Researcher: The target is a DUF7674 domain-containing protein from Bacteroidota.

Target sequence: MNTHQAAADITATLPELTHEVSRSINLQNPFALIRILTRYTQKMVQQHNTAMAEKCMTLIGRIYTKGDLMIKHAVEDVFVFSMDRITISCTLSERNHLVKNIPAPLYRVYLKQVYKSGM

Starting nanobody, numbered sequentially along the chain: QVQLQESGGGLVQAGGSLRLSCAAAGRTSSLASMGWFRQAPGKEREFVGTMFLVSGRTYYADSVKGRFIISRDNAKNTVYLQMNSLKPEDTAVYYCAADDGPVVLPEDYKYWGQGTQVTVSS

Modeller: Every structure and effect discussed here is computed by prediction rather than measured.

Researcher: The first round edits the nanobody with F52W and Y59R in CDR2 and L105I in CDR3. What happens?

Modeller: Predicted affinity is far lower. In the starting design, our baseline, F52 rests against target F31 and D77, Y59 against N29, F31 and M70, and L105 against I25 and A32. The variant cannot be placed reliably on the target. Disturbing the aromatic packing around F31 may be responsible, but the edits can't be judged separately.

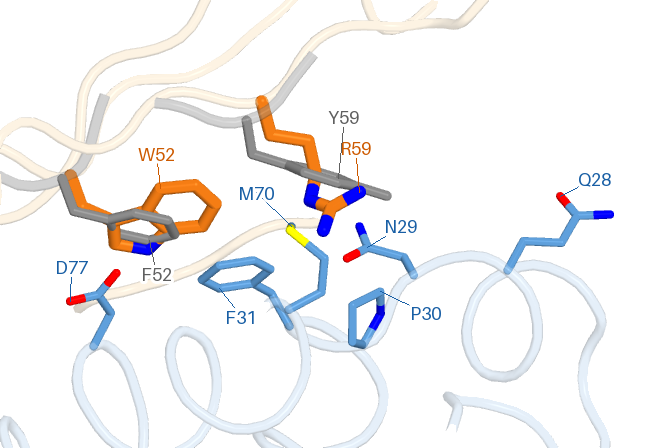
Y59R and F52W near target N29, F31, M70 and D77, with old side chains in gray, new ones in orange and target residues in blue. These views use one predicted model apiece and draw its polar contacts as dashes; only those that persist from model to model count as bonds in the text.

Researcher: How about R57Q in CDR2?

Modeller: That is predicted to weaken binding. Glutamine keeps the arginine's hydrogen bond and packing with target H73, but loses its salt bridges to E76 and D77. New contacts from binder Y59 to target Q28 and P30 don't compensate. I infer that this acidic patch favors a positive partner.

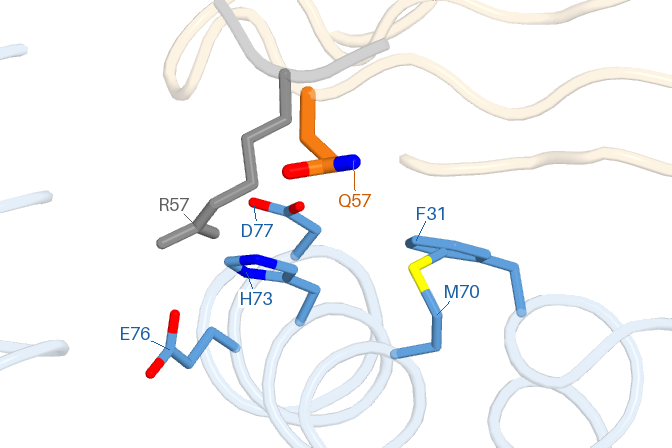
R57Q beside target H73, E76 and D77.

Researcher: And V54L and R57K in CDR2, with P102K in CDR3?

Modeller: The modelled interface deteriorates sharply. In the baseline, V54 touches target F81 and P102 lies against V78 and F81, but this variant has no dependable pose. Lysine preserves the charge at 57, though with less reach. At 102 it brings charge to a hydrophobic surface and removes proline's rigidity. Either could matter.

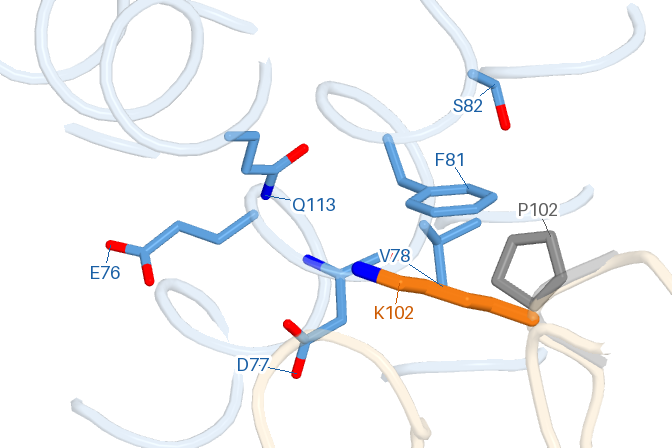
P102K, laid onto the earlier design's pose, near target V78 and F81.

Researcher: What comes of A32I in CDR1 together with V54W and R57T?

Modeller: The combination is computed to be unfavorable. Binder I32 meets target F81 just as the alanine does, and W54 extends beyond F81 to Q113, K116 and S117. T57 contacts target F31 and H73 and hydrogen-bonds to D77, but cannot form salt bridges. Losing that charge may outweigh the added packing, which would agree with R57Q.

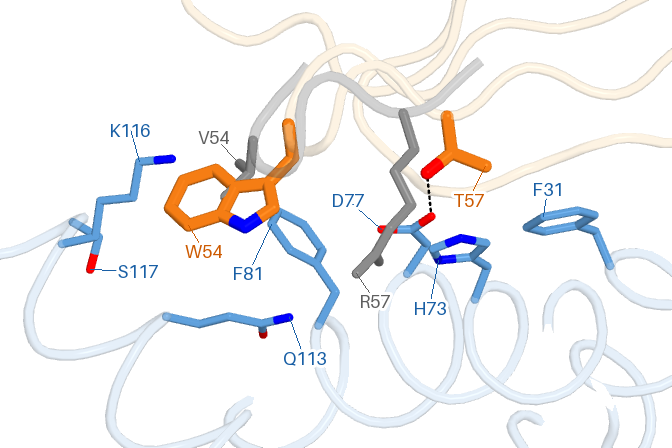
R57T and V54W with target H73, D77, F81, Q113, K116 and S117.

Researcher: The next round pairs F52H with the CDR3 edits D100Q and V104N.

Modeller: Predicted affinity drops a long way, and no convincing complex emerges. Baseline D100 only grazes target F81, while F52 and V104 both lean on target F31, and V104 also on target A32. Making both of those neighbors of F31 more polar could be costly, though this round isolates neither.

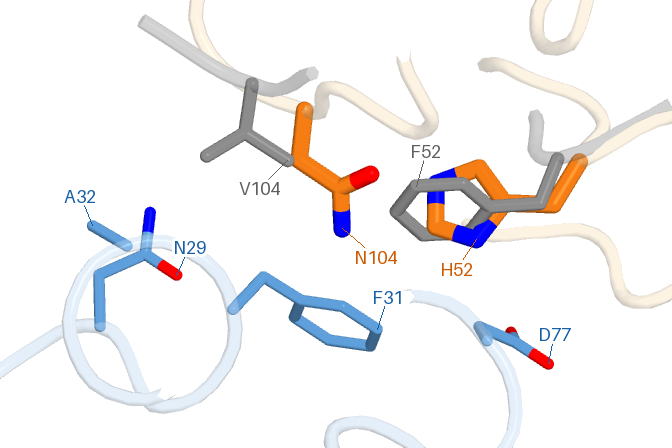
V104N and F52H around target F31, A32 and D77.

Researcher: What does F52L do alone?

Modeller: It is predicted to diminish binding severely. The phenylalanine ring sits against target F31 and D77, and with leucine the pose becomes uncertain. Since leucine is hydrophobic too, the site probably depends on the ring's flat shape and reach.

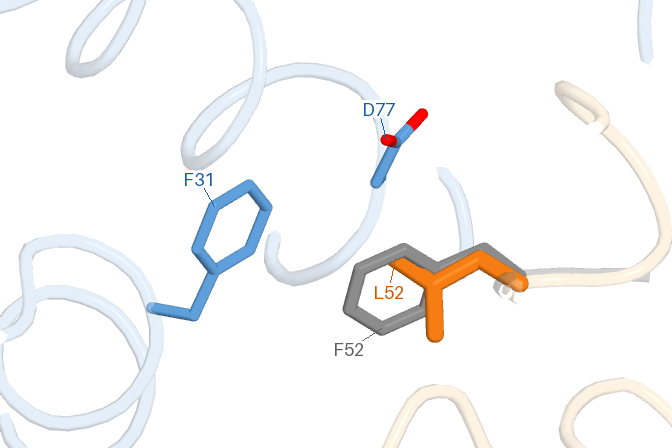
F52L next to target F31 and D77.

Researcher: And D108E, in CDR3?

Modeller: Predicted affinity is essentially unchanged. Glutamate forms the same salt bridges with target R35 and R39 as aspartate. Those flexible arginines seem to accommodate either length of acid. The baseline keeps D108.

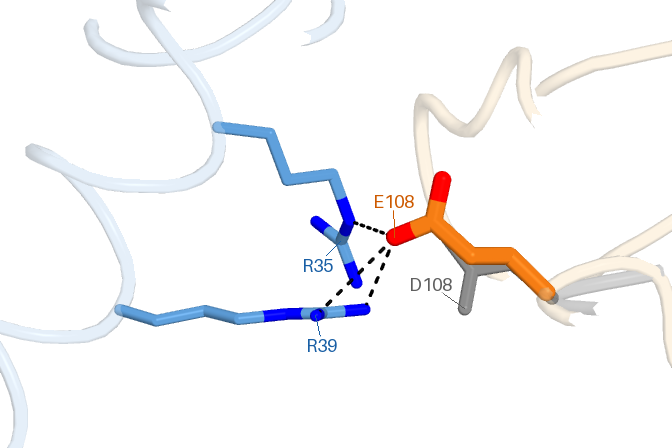
D108E facing target R35 and R39.

Researcher: Suppose F52L, S55D and R57I go into CDR2 together.

Modeller: That is computed to be highly unfavorable, leaving no trustworthy pose. Binder S55 normally hydrogen-bonds to target D77, where an aspartate would risk repulsion, and isoleucine can't replace the salt bridges of R57. But F52L is already this damaging alone, so we learn little about the other edits.

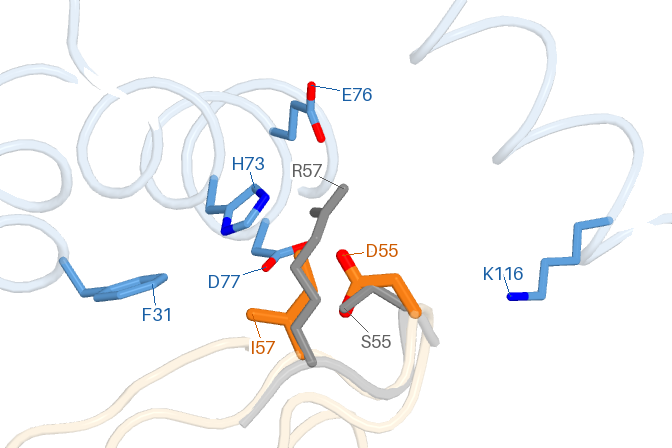
R57I and S55D, laid onto the earlier design's pose, near target H73, E76 and D77.

Researcher: What about V104I, L105I and D108S, all in CDR3?

Modeller: The modelled interface deteriorates badly, and the nanobody's placement is unresolved. The isoleucines change the shape of the side chains facing target I25, F31 and A32, while serine removes the charge that pairs with R35 and R39. I can't tell which matters most.

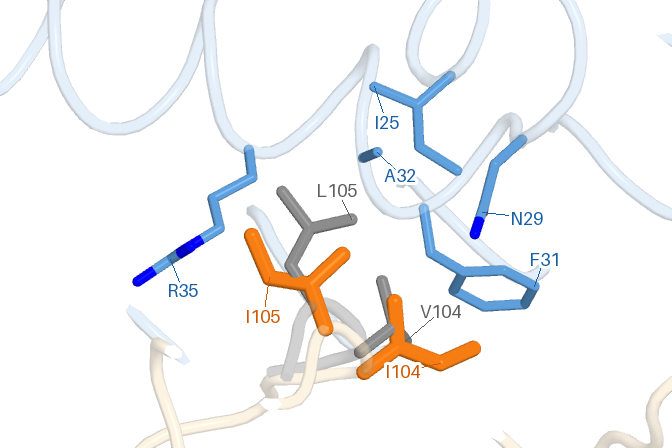
V104I and L105I near target I25, F31 and A32.

Researcher: How does F52M fare?

Modeller: Predicted affinity is lower, though the fall is smaller than with leucine. Methionine still reaches target F31 and D77, so the contacts alone don't explain it. Perhaps a long, flexible chain can fill part of the ring's space without matching its fit.

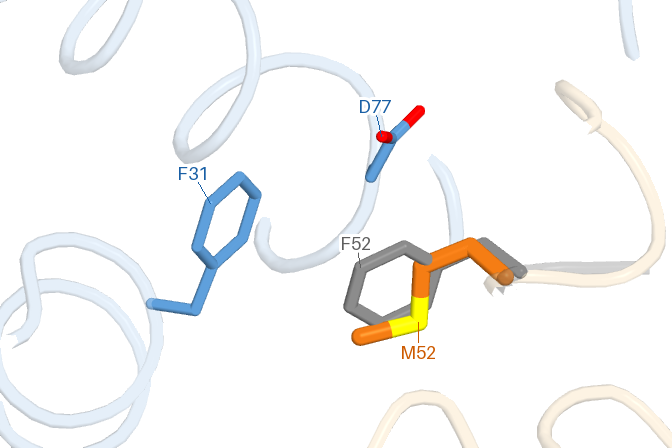
F52M against target F31 and D77.

Researcher: This round has G101E in CDR3.

Modeller: It is predicted to boost binding. The glycine has no lasting contact with the target, whereas glutamate forms salt bridges with target R35 and R85. Binder E107 also pairs with target R23. The gain likely comes from placing an acid within reach of basic residues at a previously idle position. G101E joins the baseline.

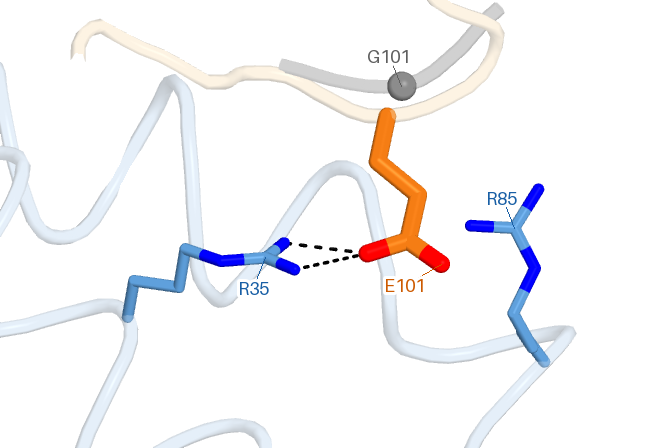
G101E with target R35 and R85.

Researcher: On that baseline, what does D108L do?

Modeller: The edit is computed to be unfavorable. Here D108 pairs with target R35, and leucine merely rests against that arginine. Binder V104 also loses touch with target A32, and binder E107 with R23. Given that glutamate is tolerated at 108, the negative charge appears to be what counts.

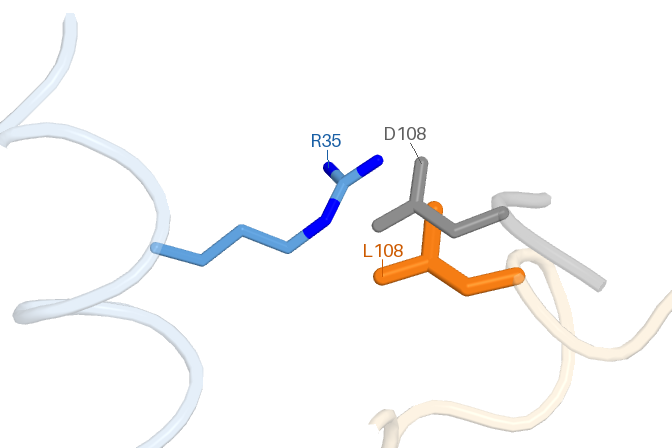
D108L beside target R35.

Researcher: Take Y59F, P102Y and V104L together.

Modeller: They are predicted to weaken binding greatly, and no reliable arrangement is found. Baseline Y59 contacts target F31 and M70, P102 fits against D77, V78 and F81, and V104 meets F31 and A32. Larger residues at 102 and 104 may crowd the interface, although the lost hydroxyl at 59 could also contribute.

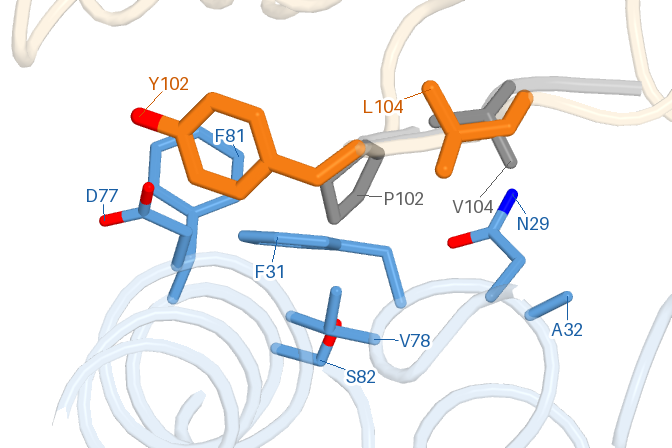
P102Y and V104L near target F31, A32, D77, V78 and F81.

Researcher: What is the effect of S55I?

Modeller: Predicted affinity is lower. Serine's hydrogen bond to target D77 gives way to plain packing, and binder V104 loses its contact with target A32. A carboxylate is probably better served by a small hydrogen-bond donor than by a branched hydrocarbon.

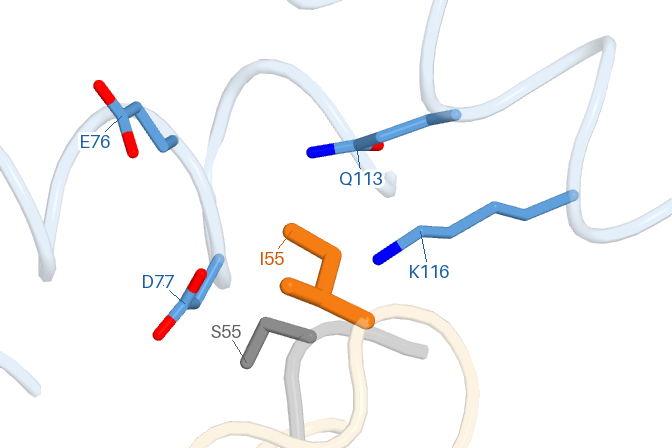
S55I near target E76 and D77.

Researcher: How about V54M, V104T and L105R?

Modeller: The modelled interface improves. M54 keeps the valine's packing against target F81 and Q113 and adds a hydrogen bond to K116 involving the backbone. T104, close to valine in shape, stays on target F31 and trades contact with target A32 for a hydrogen bond to N29. R105 gives up the leucine's packing on I25 and only brushes target L27 and A32, and the link from binder E107 to target R23 disappears. The new hydrogen bonds may outweigh those losses, but no single edit can be credited. All three enter the baseline.

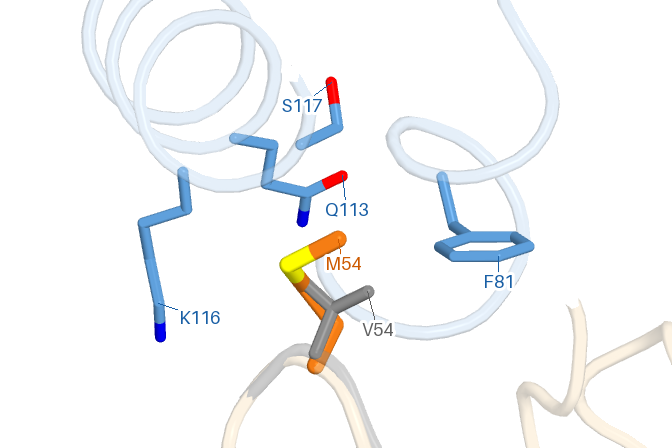
V54M with target F81, Q113, K116 and S117.

Researcher: And if that position 105 then takes R105E?

Modeller: This is predicted to strengthen binding. Where arginine hardly engages the target, glutamate lies along target I25 and hydrogen-bonds to N29. Its carbon chain apparently restores some of the original leucine's packing while its tip finds a polar partner. E105 is carried forward.

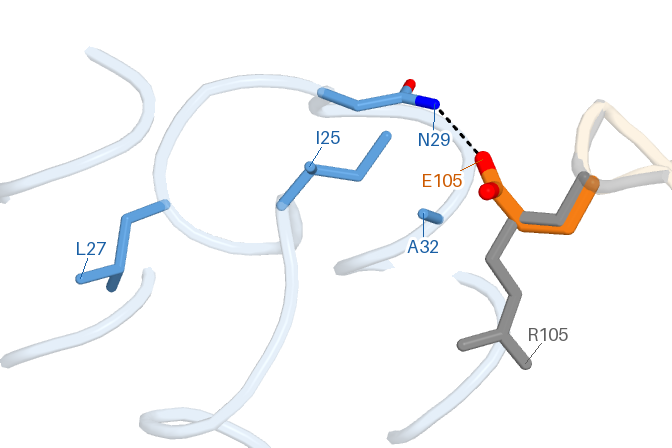
R105E among target I25, L27, N29 and A32.

Researcher: Which design comes out best overall?

Modeller: The one carrying V54M, G101E, V104T and L105E relative to the start. Its predicted affinity is far higher, and its interface is modelled with confidence.

Final sequence: QVQLQESGGGLVQAGGSLRLSCAAAGRTSSLASMGWFRQAPGKEREFVGTMFLMSGRTYYADSVKGRFIISRDNAKNTVYLQMNSLKPEDTAVYYCAADDEPVTEPEDYKYWGQGTQVTVSS

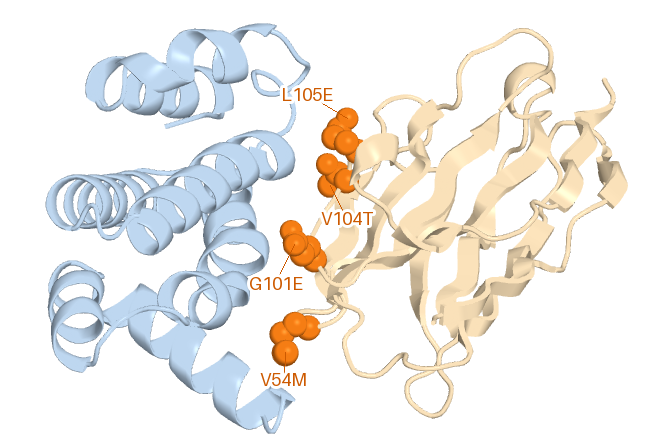
The whole final complex, with the target in pale blue, the binder in pale orange and side chains that differ from the start as orange spheres.

Researcher: So what does this target want from a binder?

Modeller: The predictions favor hydrophobic packing on target F31 and F81, surrounded by matched charges. Binder F52 is the most sensitive position tested alone, and it prefers its ring to leucine or methionine. Y59 also covers target F31, while binder A32, M54 and P102 cover target F81, though their individual contributions are untested.

The target's acidic E76 and D77 favor arginine at binder 57, with a small donor such as serine at 55 for D77. Its basic R35 and R85 favor glutamate at binder 101, and R35 also takes an acid at 108. Near target N29, the preferred design has threonine at binder 104 and glutamate at 105, combining hydrogen bonds with modest side-chain size.

The predictions argue against replacing F52, neutralizing 57 or 108, or making 55 hydrophobic. Larger residues at 102 and 104 also call for caution, although that evidence comes only from combined edits.